# A minibinder at the surface of a Rhizobium response regulator

The surface this binder covers spans two regions of its target, a response regulator from Rhizobium. In one, helices and a short strand present hydrophobic side chains among charged ones. In the other, a helix and its neighboring loops offer valine, methionine and tyrosine beside several acidic residues. The binder meets them with two helices and the adjoining loops.

Target sequence: MPRILLIEDDVAQGNGIQALSKARGFAIDWVKTLTDAEHLLPAHNYDVVLLDLVLPDGRGESILRIMSKRSDSTPVIILTAHGGKKEITRLIEAGAHDFLTKPWDGDELFARIHAAIRSRSVSPLPEIYIRGLVIRPAEQLVERDGKPVSLTQREWAVFECLLNRRGHTVRRVMIEDALYEQGSEIESNAMEVYISRIRRKIGRHLIETDRGFGYRLVAE

Starting binder, 63 residues: MRAIFTPPERAFLRGARRFFRNHHLPPAPGDDSPQARIYNEVMEILEEVLERGRERAAEAARR

Predicted complex (target, then binder):
Amino acid sequence: MPRILLIEDDVAQGNGIQALSKARGFAIDWVKTLTDAEHLLPAHNYDVVLLDLVLPDGRGESILRIMSKRSDSTPVIILTAHGGKKEITRLIEAGAHDFLTKPWDGDELFARIHAAIRSRSVSPLPEIYIRGLVIRPAEQLVERDGKPVSLTQREWAVFECLLNRRGHTVRRVMIEDALYEQGSEIESNAMEVYISRIRRKIGRHLIETDRGFGYRLVAE
Amino acid sequence: MRAIFTPPERAFLRGARRFFRNHHLPPAPGDDSPQARIYNEVMEILEEVLERGRERAAEAARR
Repeated sequence: MPRILLIEDDVAQGNGIQALSKARGFAIDWVKTLTDAEHLLPAHNYDVVLLDLVLPDGRGESILRIMSKRSDSTPVIILTAHGGKKEITRLIEAGAHDFLTKPWDGDELFARIHAAIRSRSVSPLPEIYIRGLVIRPAEQLVERDGKPVSLTQREWAVFECLLNRRGHTVRRVMIEDALYEQGSEIESNAMEVYISRIRRKIGRHLIETDRGFGYRLVAE
Repeated sequence: MRAIFTPPERAFLRGARRFFRNHHLPPAPGDDSPQARIYNEVMEILEEVLERGRERAAEAARR
């Protein structure tokens, strides 16, 4: 049974989340203070933390810092009234996984809870099929029409970024970040070079350009 | 030329990768819901951080 830690001092919101969680087959511990949250975190293996930022004994960010110091990778979803740029930046720097603005509904809340739990589990598809490509992501292997395609490490980083979001446009900035992670160099035209090389290797029509926005790998 | 990031910016880059890994679907075009605004704000901050890193690298290379 998946287990939620709710850190929320508002009684009406807490009662509502507790009822929804039980109806959906979740165990839930509900605390109203940072102090109580600090005591409960090491006592149980939580699958997700729901964190309100304003609590009677301080700011919820401190929980993120405590979890970071303990190397606790439990997903944290911030419940926020408004996400200003400075606040979002601080919370992401501190380790937040997701945000949910108030007011929220139960379906959206649990969709994000399930996504957070899934993202923690490493369960890649064994094979993906796209128009004559066979892709084995765990092994970083690609075949076109039964013949292996050789992607460099950086070409794979770009391709994987598109593959994980196939059928959807991937913003240029996300591709740039993927390249930075692989070698910490970000050149102004490096992405276009890698896209061109990948297109030549897998088939030119499989990666579409969304002009001024980014690139998209076809879904199937 | 290698971009130059401050320690807070490197923390943001790590967190943004986590954020986008957990959100595979971008907002639909024209979606102006509060959730779409958060998604787009994180994307915009990422752009700004990467641009600052490139600008610092270019400045350093001129010296």

Every effect on binding in this ranked series comes from a calculation on computed structures, with nothing measured by experiment. All changes are made in the binder.

## 1. Arg2Lys and Phe20Ile

Q: How do Arg2Lys and Phe20Ile together affect the starting design?

A: Computed binding goes down sharply. Arg2, in the binder's opening loop, originally rests against target Glu185, and Phe20, in helix 1, against target Met174. The mutant cannot be placed reliably on the target, so its contacts are unknown and neither change can be singled out. Both are dropped.

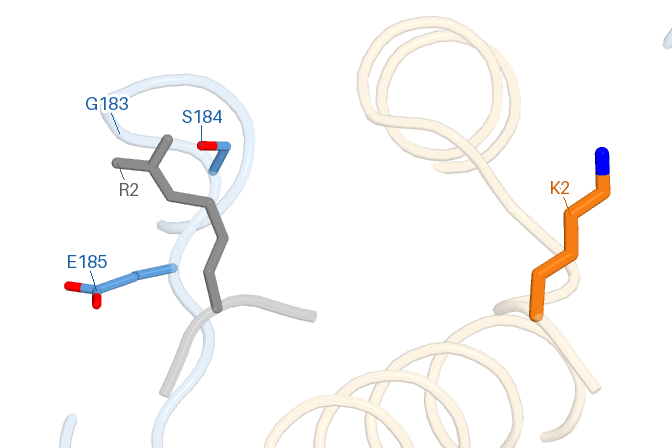
Arg2Lys laid onto the earlier pose, with the old side chain gray, the new one orange, and target Gly183, Ser184 and Glu185 blue. These views use one predicted model apiece and draw its polar contacts as dashes; the text counts only contacts that most of the models share.

## 2. Ala3Tyr

Q: What does Ala3Tyr do in the opening loop?

A: Predicted binding is essentially unchanged. Alanine only grazes target Ile186, whereas tyrosine lies against Glu176, Tyr180 and Ile186, hydrogen-bonds to Glu176 and pairs its backbone with that of Ser184. The added contacts bring no clear advantage, and Ala3 stays.

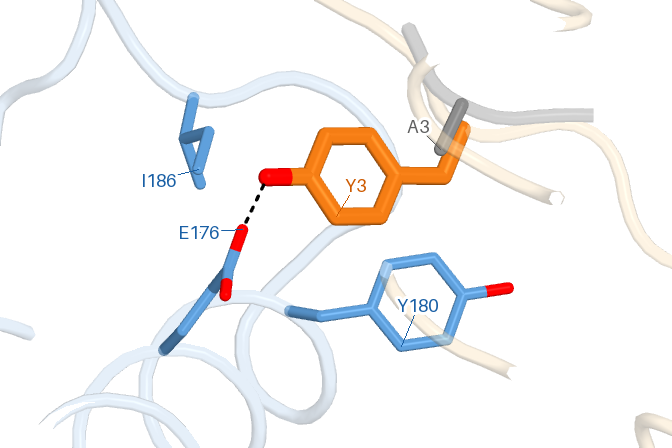
Ala3Tyr beside target Glu176, Tyr180 and Ile186.

## 3. His24Pro

Q: What follows from His24Pro, in the loop between the helices?

A: The result is a large predicted gain. Either residue makes a backbone hydrogen bond to target Arg165. Nearby, binder Asn22 and His23 gain contacts with target Arg112, although binder Gln35 loses a hydrogen bond to target Thr101. Proline restricts backbone motion and may hold the loop in a useful shape. This mutant becomes the best design so far.

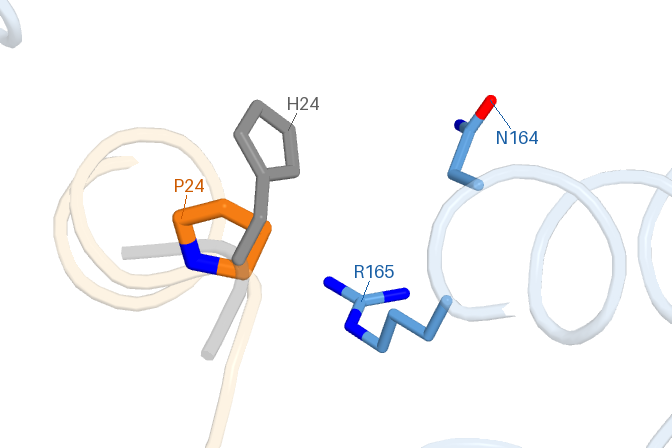
His24Pro beside target Asn164 and Arg165.

## 4. Leu46Glu

Q: How does Leu46Glu fare in helix 2?

A: It is disfavored by the calculation. Leucine sits against target Val173, while glutamate finds no lasting partner. The binder shifts, and its Phe5 and Leu13 lose touch with target Tyr180. A charge probably suits this hydrophobic spot poorly, and Leu46 stays.

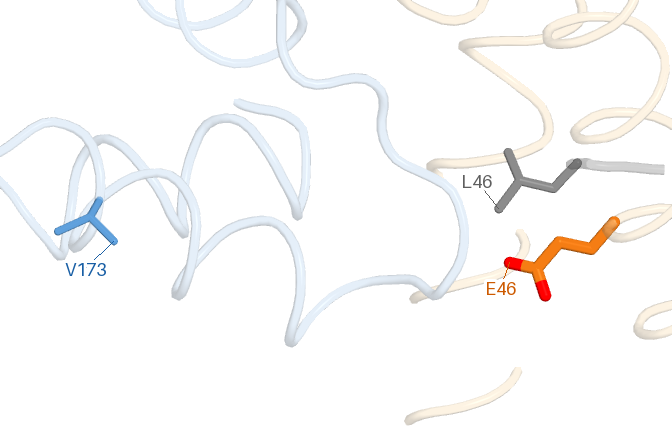
Leu46Glu beside target Val173.

## 5. Asn22Phe and Arg56Glu

Q: What happens when Asn22Phe is paired with Arg56Glu?

A: The mutant is a much poorer predicted binder and is set aside. At the end of helix 1, Asn22 hydrogen-bonds with target His97, Arg112 and Ser119. Phenylalanine trades these bonds for packing against target His97, Asp98, Ala115, Ala116 and Ser119. Position 56, in helix 2, has no persistent target contact in either form. The ring may be too bulky, but the charge reversal could also matter.

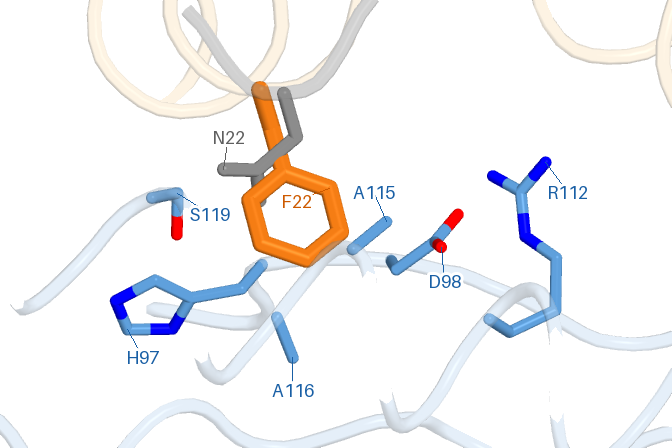
Asn22Phe among target His97, Asp98, Arg112, Ala115, Ala116 and Ser119.

## 6. Asn22Ile

Q: What does Asn22Ile do on its own?

A: Computed binding goes up. Isoleucine also gives up the asparagine's hydrogen bonds, and settles against target His97, Asp98, Ala115 and Ala116. A compact hydrophobic side chain plausibly suits the surface formed by the two alanines. Ile22 joins Pro24 in the best design so far.

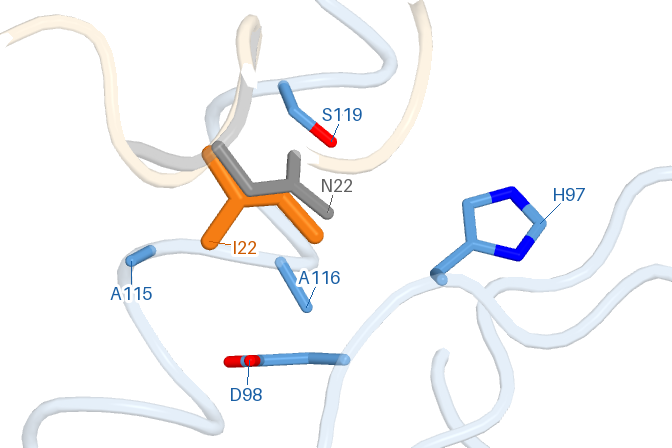
Asn22Ile among target His97, Asp98, Ala115, Ala116 and Ser119.

## 7. Met1Tyr and Arg17Ile

Q: How does the design respond to Met1Tyr with Arg17Ile?

A: There is a large predicted loss, and neither change is kept. Met1 pairs its backbone with that of target Ile186, and Arg17, in helix 1, forms salt bridges to target Asp177 and Glu181. Neither replacement holds a target contact. Losing the charge pairing is a likely cause, though its share cannot be separated here.

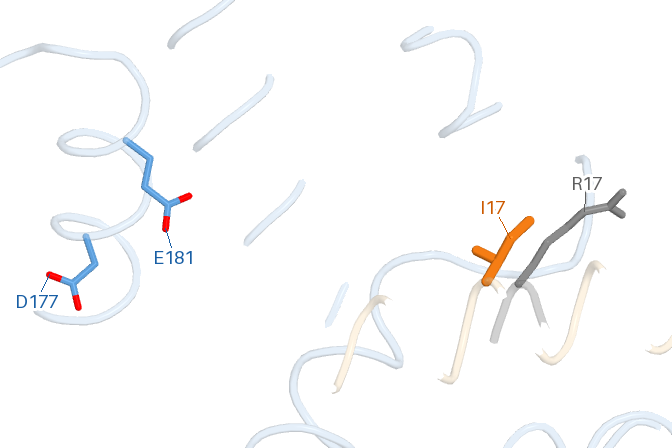
Arg17Ile beside target Asp177 and Glu181.

## 8. Met1Pro and Arg54Met

Q: What comes of combining Met1Pro and Arg54Met?

A: The calculation strongly disfavors the pair, so it is dropped. Proline loses the backbone hydrogen bond to target Ile186. In helix 2, position 54 exchanges a salt bridge with target Glu176 for contact with Val173, and the binder moves on the target. Either lost interaction could contribute.

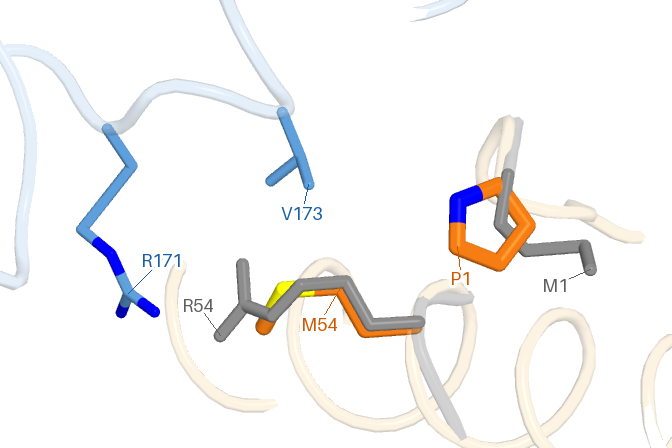
Arg54Met and Met1Pro, with the old binder laid onto the new pose and target Arg171 and Val173 drawn.

## 9. Phe5Tyr

Q: What is the effect of adding a hydroxyl through Phe5Tyr?

A: Computed binding goes down. Phe5, in the opening loop, leans on target Tyr180, but tyrosine only brushes Tyr180 and Ile186. Binder Arg17 also loses its salt bridge to target Asp177. The hydroxyl may keep the ring from seating well, and Phe5 is retained.

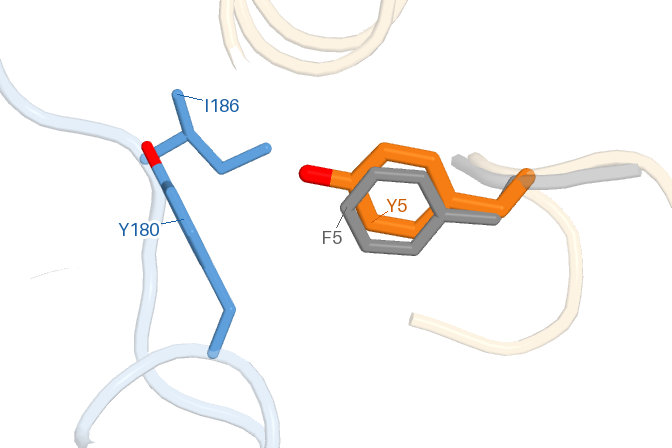
Phe5Tyr beside target Tyr180 and Ile186.

## 10. Leu46Asp

Q: How does Leu46Asp compare with the best design so far?

A: It is a poorer predicted binder and is not kept. As with glutamate, contact with target Val173 disappears, the binder shifts, and its Phe5 leaves target Tyr180. The matching behavior of two acids suggests that leucine's nonpolar contact helps position the binder.

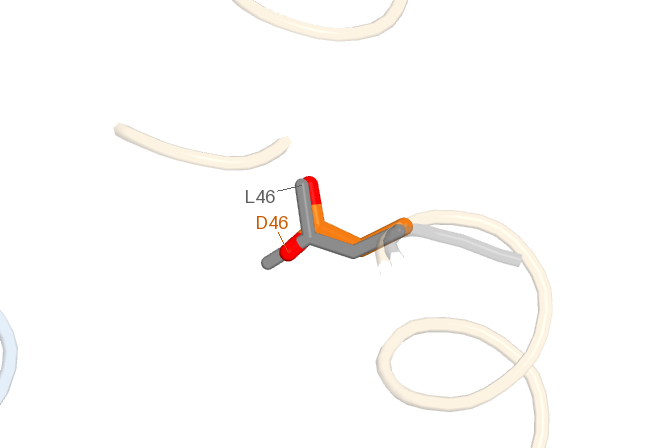
Leu46Asp with the old binder laid onto the new pose and no target residue near enough to draw.

## 11. Val42Asp

Q: What does Val42Asp do, one turn earlier in helix 2?

A: It brings a large predicted loss. Valine contacts target Ile92, in a hydrophobic patch with Ile88 and Phe99. The mutant has no trustworthy bound arrangement to inspect, but burying a charge there would probably be costly. Val42 stays.

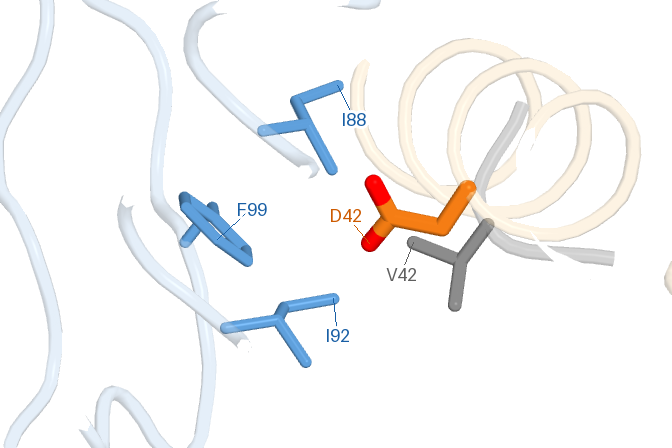
Val42Asp laid onto the earlier pose, beside target Ile88, Ile92 and Phe99.

## 12. Ile22Met

Q: How does Ile22Met fare at the end of helix 1?

A: The mutant is disfavored by the calculation. Methionine touches the same target residues as isoleucine, so the local contacts do not explain the result. Farther away, binder Phe5 loses target Tyr180, and binder Gln35 loses contact with target Leu100 and a hydrogen bond to Arg112. The stiffer, branched isoleucine may seat the helix better, and it stays.

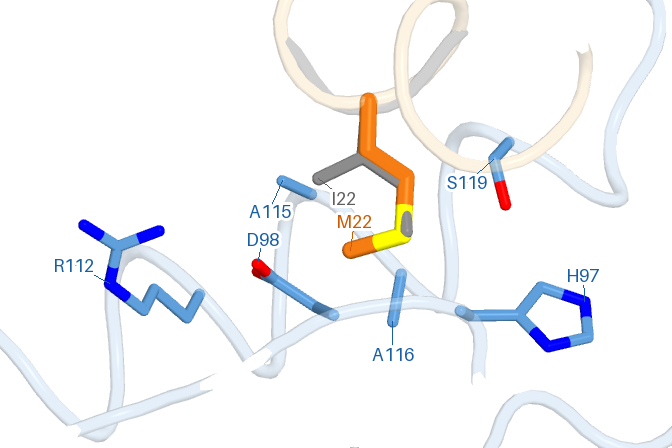
Ile22Met among target His97, Asp98, Arg112, Ala115, Ala116 and Ser119.

## 13. Leu25Lys

Q: What happens with Leu25Lys in the connecting loop?

A: Computed binding falls. Leucine lies against target Arg165 and His168, while lysine keeps only His168. Its positive charge may be unwelcome beside the arginine. Leu25 is retained.

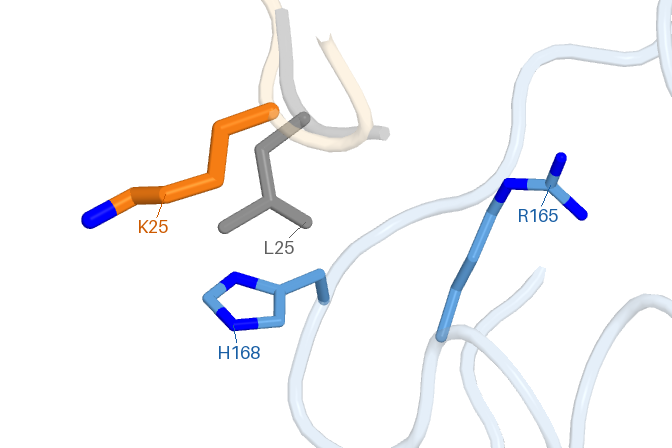
Leu25Lys beside target Arg165 and His168.

## 14. Phe5Arg

Q: What does Phe5Arg do in the opening loop?

A: It gives a predicted loss and is dropped. Arginine still reaches target Tyr180, but binder Arg17 no longer packs against target Asp177, and binder Gln35 loses a hydrogen bond to target Glu108. Together with the tyrosine mutant, this suggests that a nonpolar ring fits position 5 better than a side chain with a polar tip.

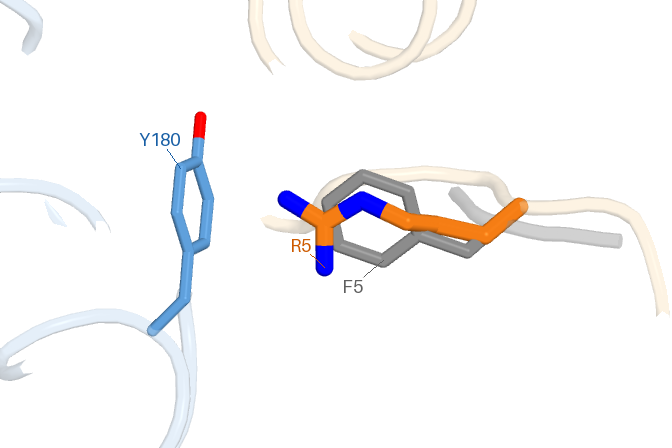
Phe5Arg beside target Tyr180.

## 15. Phe20Tyr

Q: How does Phe20Tyr fare in helix 1?

A: This mutant is a far poorer predicted binder. Tyrosine keeps the contact with target Met174, and adds a hydrogen bond to Asp177 and a backbone one to Arg165. Meanwhile, binder Leu25 loses target Arg165. The contacts do not readily explain so large a drop, though stripping water from the hydroxyl may cost more than its bond returns. Phe20 stays.

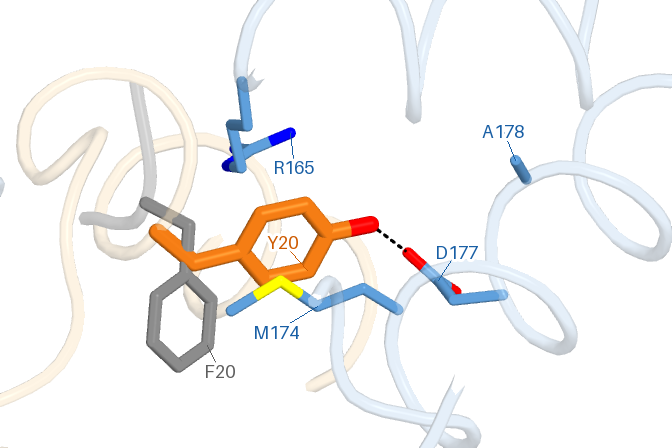
Phe20Tyr among target Arg165, Met174, Asp177 and Ala178.

## 16. Pro24Glu and Arg54Tyr

Q: What results from Pro24Glu together with Arg54Tyr?

A: Computed binding drops steeply, and both changes are discarded. Glu24 scarcely reaches target Arg165, where proline makes a backbone hydrogen bond. Tyr54 loses the salt bridge to target Glu176 and finds no stable substitute. A looser loop, the missing charge pair or both may be responsible.

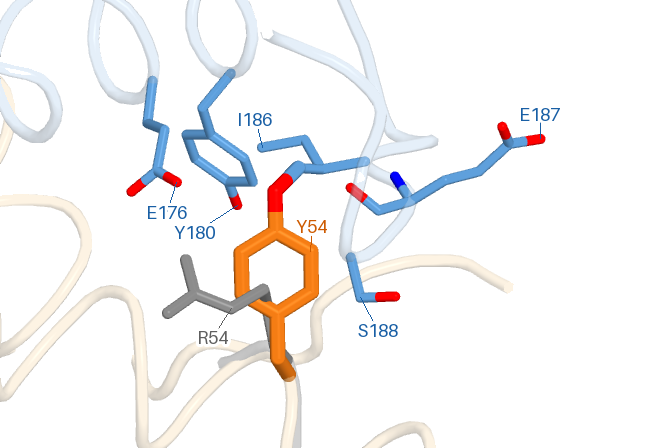
Arg54Tyr with target Glu176, Tyr180, Ile186, Glu187 and Ser188.

## 17. Leu13Arg and His23Asn

Q: How do Leu13Arg and His23Asn fare together?

A: The pair is favored by the calculation. In helix 1, Leu13 hardly meets target Asp177, whereas arginine forms salt bridges with Asp177 and Glu181 and hydrogen-bonds to the Asp177 backbone. In the loop, Asn23 preserves histidine's hydrogen bonds to target Asp98 and Arg112 but loses its packing against Asp98. The opening loop gains backbone hydrogen bonds, while binder Pro24 and Leu25 lose their contacts with target Arg165. The new salt bridges are a plausible source of the gain, although neither change is tested alone. Both are kept.

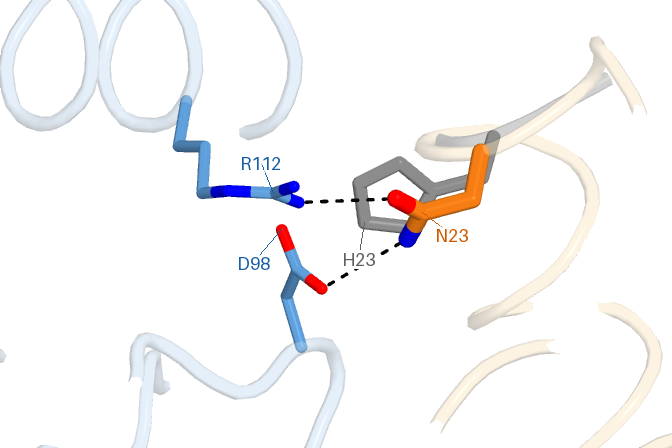
His23Asn beside target Asp98 and Arg112.

## The resulting design

The best design overall is mutant 17, which carries Leu13Arg, Asn22Ile, His23Asn and His24Pro. It is a far better predicted binder than the start, and its interface is modelled with confidence.

Final sequence: MRAIFTPPERAFRRGARRFFRINPLPPAPGDDSPQARIYNEVMEILEEVLERGRERAAEAARR

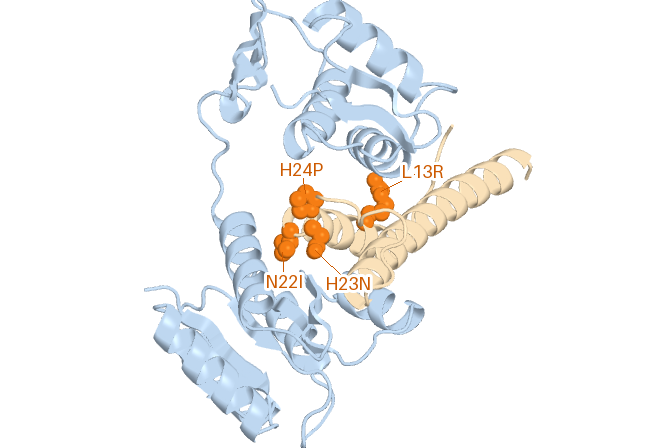
The whole final complex, with the target pale blue, the binder pale orange and the side chains that differ from the start as orange spheres.

## What this target wants from a binder

The predictions favor nonpolar side chains on both regions of the surface. In the first, binder Val42 meets target Ile92, and a compact, branched Ile22 sits against target Ala115 and Ala116. Binder Phe12, Phe19 and Ile38 also pack in this region, though they are never varied. In the second, binder Phe5, Phe20, Leu25 and Leu46 cover target Tyr180, Met174, His168 and Val173, respectively.

Around this packing, the favored designs place arginines at binder positions 13, 17 and 54, facing target Glu176, Asp177 and Glu181. The evidence for each comes only from paired changes. In the connecting loop, the calculation prefers proline at 24, beside a polar residue at 23 that can hydrogen-bond to target Asp98 and Arg112.

The predictions argue against acids at binder positions 42 and 46, lysine at 25, tyrosine at 5 or 20, arginine at 5, and methionine in place of Ile22. Extra contacts alone do not ensure a predicted gain: the favored side chains appear to match their site in shape and polarity while leaving the rest of the binder well seated.